Client: How does a nanobody grip a surface where oily side chains sit among charged ones? My target is the thioredoxin-dependent peroxiredoxin of Syntrophus gentianae.

Target sequence: MNKLKTGDQAPGFALADPFGKTITLDEFKGRKLLLYFYPKAGTSGCTRQTEAVRDAMIKLQENGVDAVGISPDSPAAQKKFSDKLQLTFPLLSDADHTVADAYGVWGEKALYGKKYFGIVRSAFLIGEDGRILAAWYKVSPGDTVPKALGILGIA

Starting nanobody: QVQLQESGGGLEQAGDSLRLSCAASGLTISGYNMGWFRQAPGKEREFVAYISYDGGSTYYTNSVKGRFTISRDNAKNTVYLQMNSLKPEDTAVYYCARSQQRIKLIGPQYFGYWGQGTQVTVSS

The predicted pose of the binder on its target:
Amino acid sequence: MNKLKTGDQAPGFALADPFGKTITLDEFKGRKLLLYFYPKAGTSGCTRQTEAVRDAMIKLQENGVDAVGISPDSPAAQKKFSDKLQLTFPLLSDADHTVADAYGVWGEKALYGKKYFGIVRSAFLIGEDGRILAAWYKVSPGDTVPKALGILGIA
Amino acid sequence: QVQLQESGGGLEQAGDSLRLSCAASGLTISGYNMGWFRQAPGKEREFVAYISYDGGSTYYTNSVKGRFTISRDNAKNTVYLQMNSLKPEDTAVYYCARSQQRIKLIGPQYFGYWGQGTQVTVSS
Repeated sequence: MNKLKTGDQAPGFALADPFGKTITLDEFKGRKLLLYFYPKAGTSGCTRQTEAVRDAMIKLQENGVDAVGISPDSPAAQKKFSDKLQLTFPLLSDADHTVADAYGVWGEKALYGKKYFGIVRSAFLIGEDGRILAAWYKVSPGDTVPKALGILGIA
Repeated sequence: QVQLQESGGGLEQAGDSLRLSCAASGLTISGYNMGWFRQAPGKEREFVAYISYDGGSTYYTNSVKGRFTISRDNAKNTVYLQMNSLKPEDTAVYYCARSQQRIKLIGPQYFGYWGQGTQVTVSS
């Protein structure tokens, strides 16, 4: 999959949240969106990344930025993760990794010398018009929020 | 201090009407989606009604459709719930809440600010 870059139209999506509500990219038009992909709900890196976004939500919201997380996890698994962390933003289920493919974040990974396919942890800042303002492939859990705030010029 | 304050609850008979108000202080409702939730004894807090930040979209749980109407007055920093044709099953503590995002979200965890609640009791 080709990586997205600044100026590209963000690929659309229509994915279930933990409450069964379908959330689409178009619903975010008129505000910026911090969209991040994580490999698996409940793991330590995914937890740290998600907690960082949760803890920044007031600052993001006050600066016109909504947030969404996407992973292949089922809506039920996403609900457990969301409830445990008391999240105030939706986690969406991309079970067939179609949206991950469109964003260029589904790729080859290695664990203990074995290769497999999965989510490469990534984040995107999407503008009010639905175009990519910044894309960060292979982003660390701790860099997700600072990189977004940096693009926005927010200390 | 930041506060959502519900008022207008009370004891009503089935078939009666009641209007709840939720006044915000220390935070604005302008630019934010607002919701009403309720919690009956021994049950989880459940979604009742939603109104978008600009008033252009409303959404209701099935059991209250056609009977309840949510509205907002951004200039008064207040949201309302008009409750017509009350039923005993409407008995609950009613909570007003402000969402964290502009998209339509109905899960209670998506609302970052909550009122203290007002009791509505409907006798048969």

Consultant: It must cover the oily groups without stranding polar ones. Here the binder's CDR3 loop does the gripping, with Ile103 against target Glu27 and Phe28, and Tyr110 against target Phe19, Thr88, Phe89 and Pro90. Numbering is sequential along each chain. Every structure and binding effect I describe is computed, not measured.

Client: Call the best design so far the template. If I give it leucine in place of Ile106 and alanine in place of Gly107, does binding go down?

Consultant: No, predicted binding goes up, and this becomes the template. Position 106 makes no lasting contact either way, but Ala107 rests on target Phe19, which glycine only grazes. Binder Pro108 leaves Phe19, while Leu105 gains target Lys21 and Ile23, and Gln101 gains target Phe89. Neither substitution can take sole credit.

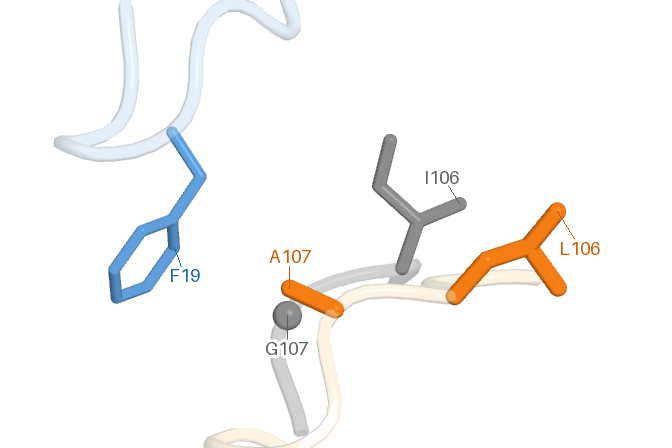
Leu106 and Ala107 with target Phe19, showing old side chains in gray, new ones in orange and target residues in blue. In every panel, a dashed line is a polar contact in that particular model; the text follows the consensus of the predictions, so the two can differ.

Client: With arginine in place of Gln109 and glutamine in place of Tyr110, would binding suffer?

Consultant: Yes, severely: the prediction finds no reliable pose. In the template, both original residues touch target Phe19, and Tyr110 also meets target Phe89 and Pro90 and hydrogen-bonds to Asp17. Losing that ring plausibly matters.

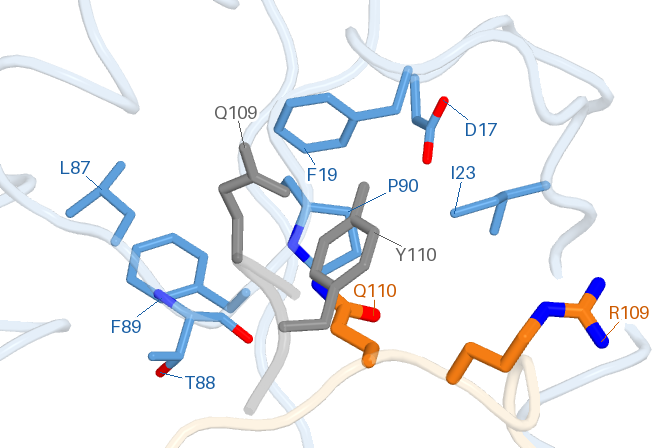
Arg109 and Gln110, overlaid on the earlier pose, with target Asp17, Phe19 and Pro90.

Client: Do leucine in place of Ser99 and arginine in place of Tyr110 leave affinity intact?

Consultant: No, predicted affinity plunges, with no convincing pose. Ser99 has no stable target contact to lose, so suspicion falls on putting a charge in tyrosine's largely oily seat.

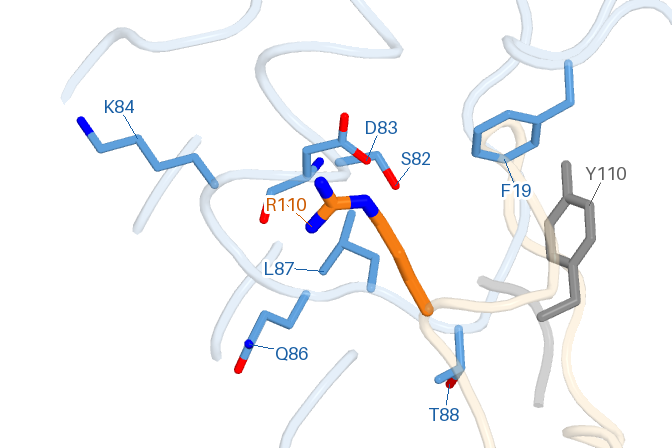
Arg110, overlaid on the earlier pose, with target Phe19, Leu87 and Thr88.

Client: With arginine in place of Tyr110 and phenylalanine in place of Tyr113, is the complex more or less stable?

Consultant: Far less stable in the model, which cannot settle on a placement. Tyr113 lies against target Ile58, and phenylalanine keeps a ring, so arginine is the likelier cause.

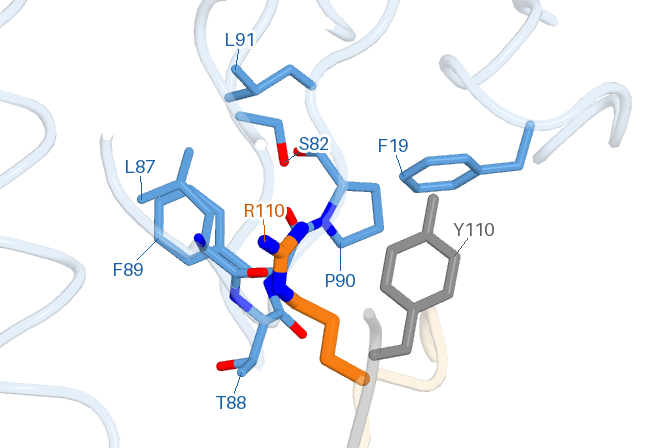
Arg110, overlaid on the earlier pose, with target Phe19, Phe89 and Pro90.

Client: Do glutamate in place of Tyr110 and tyrosine in place of Phe111 make a stronger or weaker binder?

Consultant: Much weaker by prediction, with an uncertain pose. Phe111 only brushes target Thr88, whereas glutamate would remove tyrosine's ring and bring negative charge toward target Asp17.

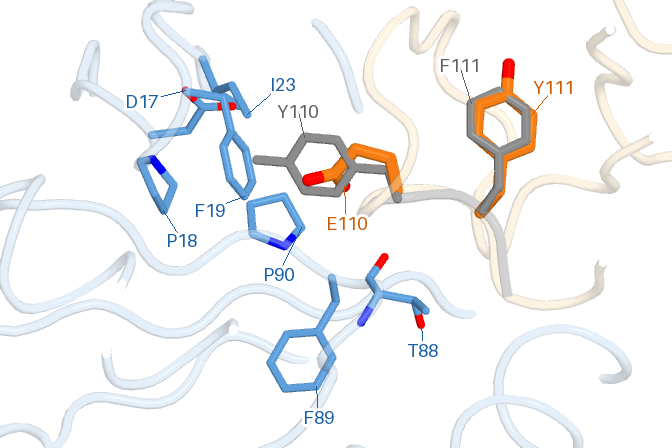
Glu110 and Tyr111, overlaid on the earlier pose, with target Asp17, Phe19 and Thr88.

Client: So if I introduce asparagine in place of Lys104 and valine in place of Phe111, does binding go down?

Consultant: Yes, predicted binding drops sharply, leaving no dependable pose. Lys104 hydrogen-bonds to target Lys21 through its backbone, which asparagine shares, and Phe111 has little contact. The contacts don't explain this loss.

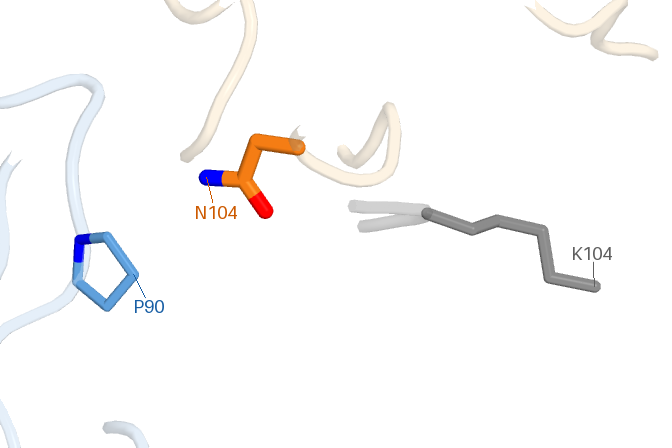
Asn104, overlaid on the earlier pose, with target Pro90.

Client: With just tyrosine in place of Lys104, would binding suffer?

Consultant: Yes, greatly in the prediction, and no clear pose emerges. This round isolates position 104. Perhaps lysine supports the loop shape that presents its backbone to the target.

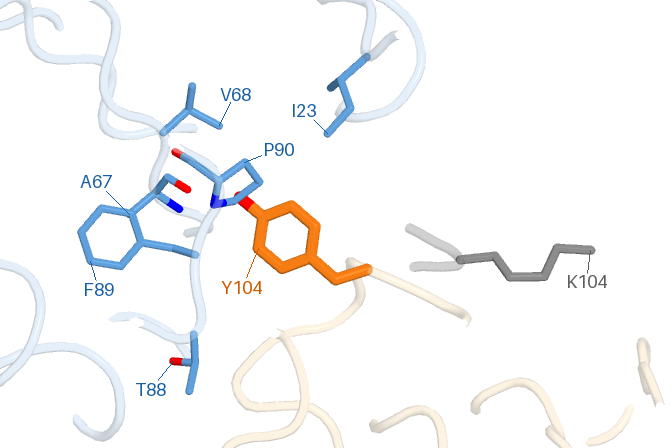
Tyr104, overlaid on the earlier pose, with target Ile23, Phe89 and Pro90.

Client: Does phenylalanine in place of Tyr110 leave affinity intact?

Consultant: No, computed affinity falls steeply and the pose becomes unreliable. Only the hydroxyl is removed, which suggests that the hydrogen bond to target Asp17 matters and a ring alone is insufficient.

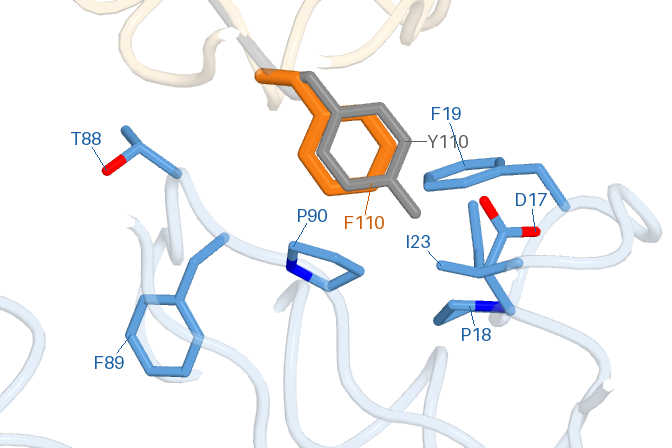
Phe110 with target Asp17, Phe19, Phe89 and Pro90.

Client: With tryptophan in place of Ile103, is the complex more or less stable?

Consultant: Much less stable, as modelled, without a trustworthy placement. Isoleucine nestles against target Ile23, Glu27 and Phe28, where the broad indole ring probably cannot fit.

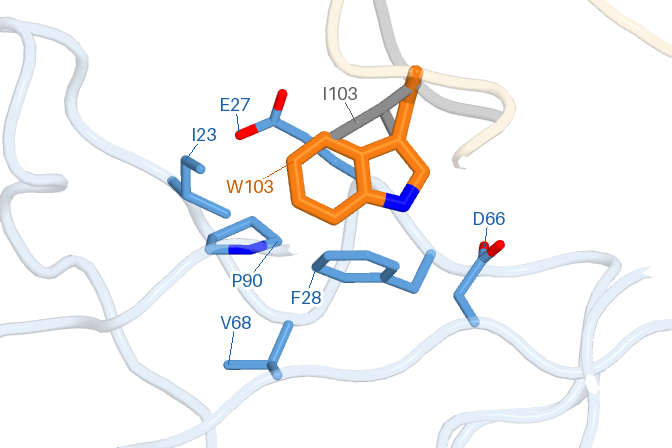
Trp103, overlaid on the earlier pose, with target Ile23, Glu27 and Phe28.

Client: Does valine in place of Ala107 make a stronger or weaker binder?

Consultant: Neither, it is predicted about on par, so the template stays. Valine also rests on target Phe19. Binder Gln109 gains hydrogen bonds to target Ser82 while Leu105 loses target Ile23, possibly an even trade.

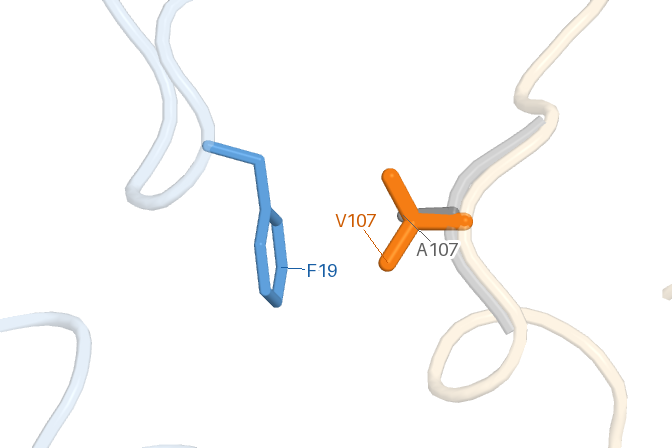
Val107 with target Phe19.

Client: If I introduce threonine in place of Ile103 and isoleucine in place of Leu105, does binding go down?

Consultant: Yes, predicted binding drops heavily, with no settled pose. Threonine offers target Ile23 and Phe28 less oily surface, and isoleucine branches differently from the leucine lying against target Lys21 and Ile23. Either could spoil the fit.

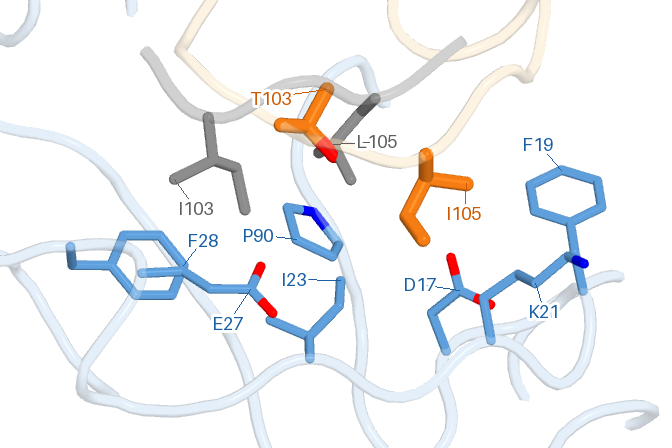
Thr103 and Ile105 with target Lys21, Ile23, Glu27 and Phe28.

Client: With tyrosine in place of Leu105 and alanine in place of Tyr113, would binding suffer?

Consultant: Yes, badly in the model, and the placement is doubtful. Tyrosine may crowd target Lys21 and Ile23, while alanine may fall short of target Ile58.

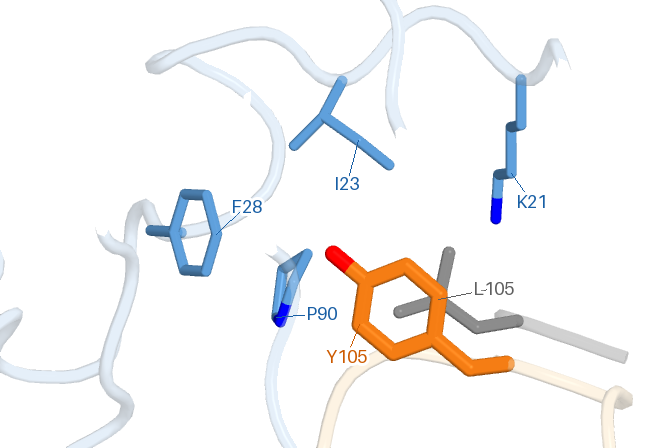
Tyr105 with target Lys21, Ile23, Phe28 and Pro90.

Client: Do serine in place of Arg98 and isoleucine in place of Tyr110 leave affinity intact?

Consultant: No, predicted affinity collapses, with no credible pose. Arg98 makes no lasting target contact, though it could support the loop. Isoleucine is oily but has neither tyrosine's ring nor its hydroxyl.

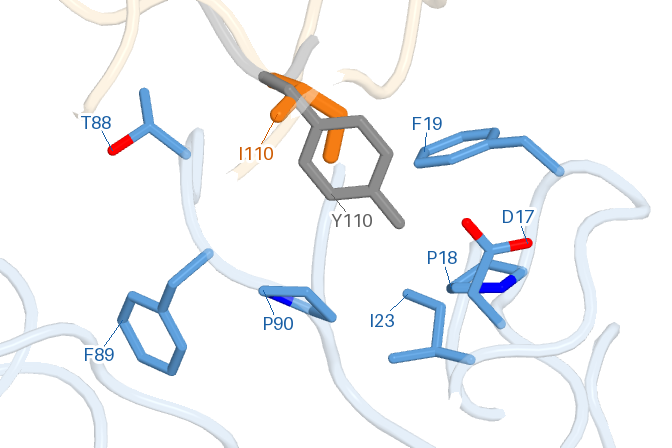
Ile110, overlaid on the earlier pose, with target Asp17, Phe19 and Pro90.

Client: With leucine in place of Gln100, is the complex more or less stable?

Consultant: More stable by prediction, making this the new template. Leucine keeps the backbone hydrogen bond to target Gln61 and the contact with target Thr88, while binder Gln101 gains a hydrogen bond to Thr88's backbone. An oily side chain may be easier to bury here than an amide.

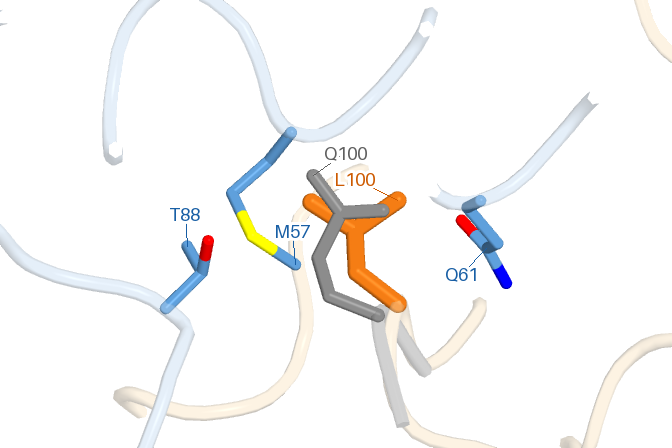
Leu100 with target Met57, Gln61 and Thr88.

Client: Do phenylalanine in place of Ala107 and threonine in place of Gln109 make a stronger or weaker binder?

Consultant: Weaker, the model says. Both positions still touch target Phe19, and threonine hydrogen-bonds to the backbone of target Leu87, but binder Tyr110 loses its contact with target Thr88. That loss may outweigh the new bond.

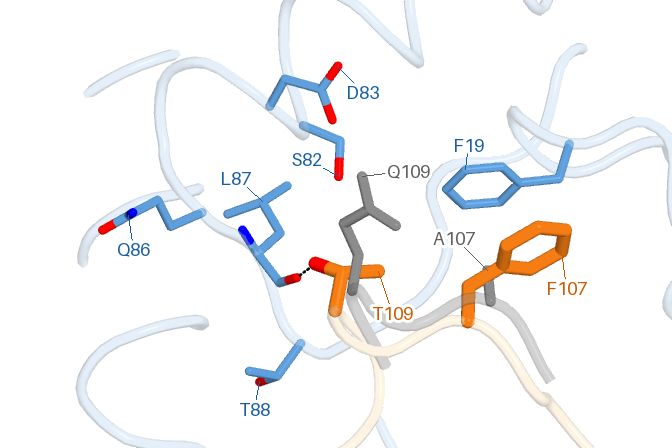
Phe107 and Thr109 with target Phe19, Leu87 and Thr88.

Client: If I introduce glycine in place of Ser99 and leucine in place of Gly112, does binding go down?

Consultant: No, predicted binding rises, and both carry forward into the template. Position 99 still has no stable contact. Gly112 only skims target Thr88, whereas leucine meets target Ile58, an oily partner. Binder Gln101 trades its Thr88 bond for one to target Ala67's backbone, and gains target Met57 and Asp66. Binder Leu100 leaves Thr88, and Leu105 leaves Ile23. The loop seems to resettle, and either substitution could contribute.

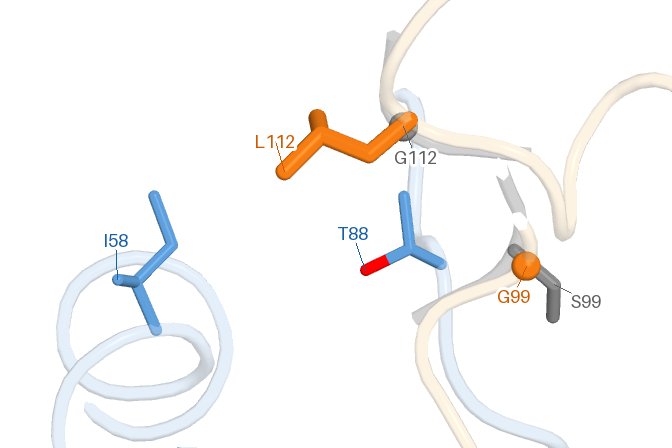
Gly99 and Leu112 with target Ile58 and Thr88.

Client: With asparagine in place of Gln101 and glutamate in place of Arg102, would binding suffer?

Consultant: Yes, drastically in the prediction, with no secure pose. Arg102 lies against target Arg31, so reversing its charge looks attractive, yet the pair loses out. Shorter asparagine may miss glutamine's contacts, or glutamate may fit poorly.

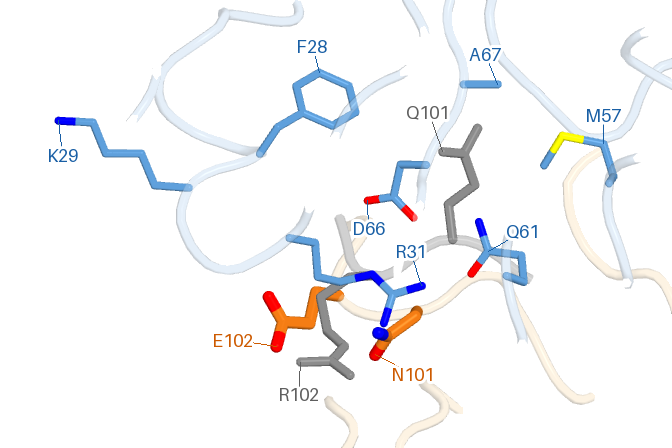
Asn101 and Glu102, overlaid on the earlier pose, with target Arg31, Asp66 and Ala67.

Client: Do leucine in place of Gln101 and serine in place of Ala107 leave affinity intact?

Consultant: Yes, predicted affinity is about unchanged, and the template stays. Leucine loses the bond to target Ala67 but keeps target Met57, Asp66 and Phe89 and adds Pro90, perhaps compensating. Serine still touches target Phe19.

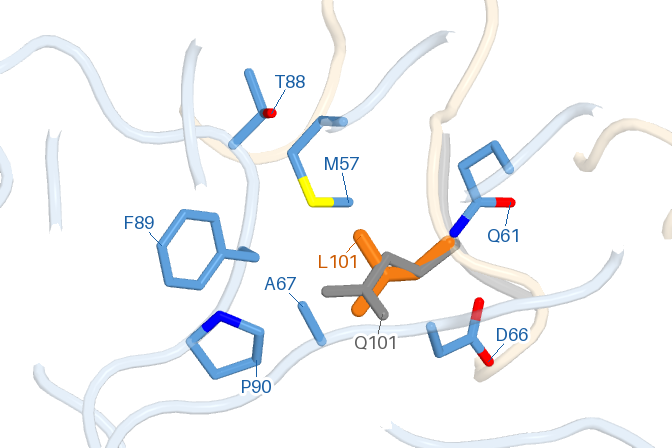
Leu101 with target Met57, Asp66, Phe89 and Pro90.

Client: Which design comes out best overall?

Consultant: The one carrying Gly99, Leu100, Leu106, Ala107 and Leu112, predicted to bind far better than the start, with a confidently modelled interface.

Its sequence: QVQLQESGGGLEQAGDSLRLSCAASGLTISGYNMGWFRQAPGKEREFVAYISYDGGSTYYTNSVKGRFTISRDNAKNTVYLQMNSLKPEDTAVYYCARGLQRIKLLAPQYFLYWGQGTQVTVSS

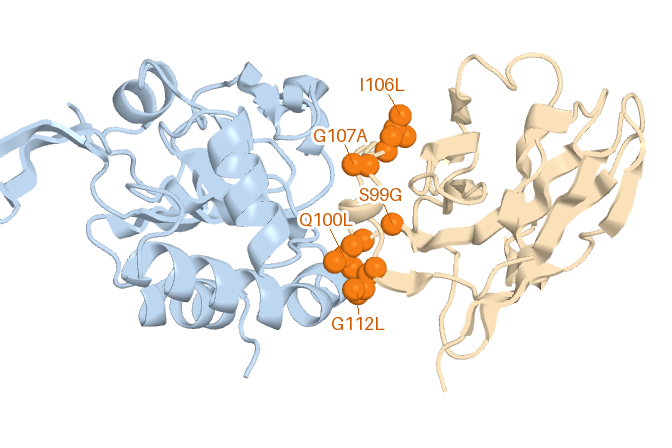
The whole complex, with the target pale blue, the binder pale orange and side chains that differ from the start as orange spheres.

Client: What does this target want from a binder?

Consultant: The predictions favor Tyr110, its ring against target Phe19, Phe89 and Pro90 and its hydroxyl available to Asp17. They favor medium-sized oily side chains around it: Ile103 by target Ile23 and Phe28, Leu105 by Lys21 and Pro90, Leu100 by Met57 and Gln61, and Leu112 by Ile58.

Binder position 101 appears to accept glutamine or leucine, and 107 a small residue against target Phe19. Gln109 supplies hydrogen bonds to target Ser82 and Leu87.

The predictions argue against replacing binder Tyr110 or Lys104, or putting tryptophan at 103. Rings at 105 or 107 and charge reversal at 102 also look unpromising, though each appears only alongside another substitution.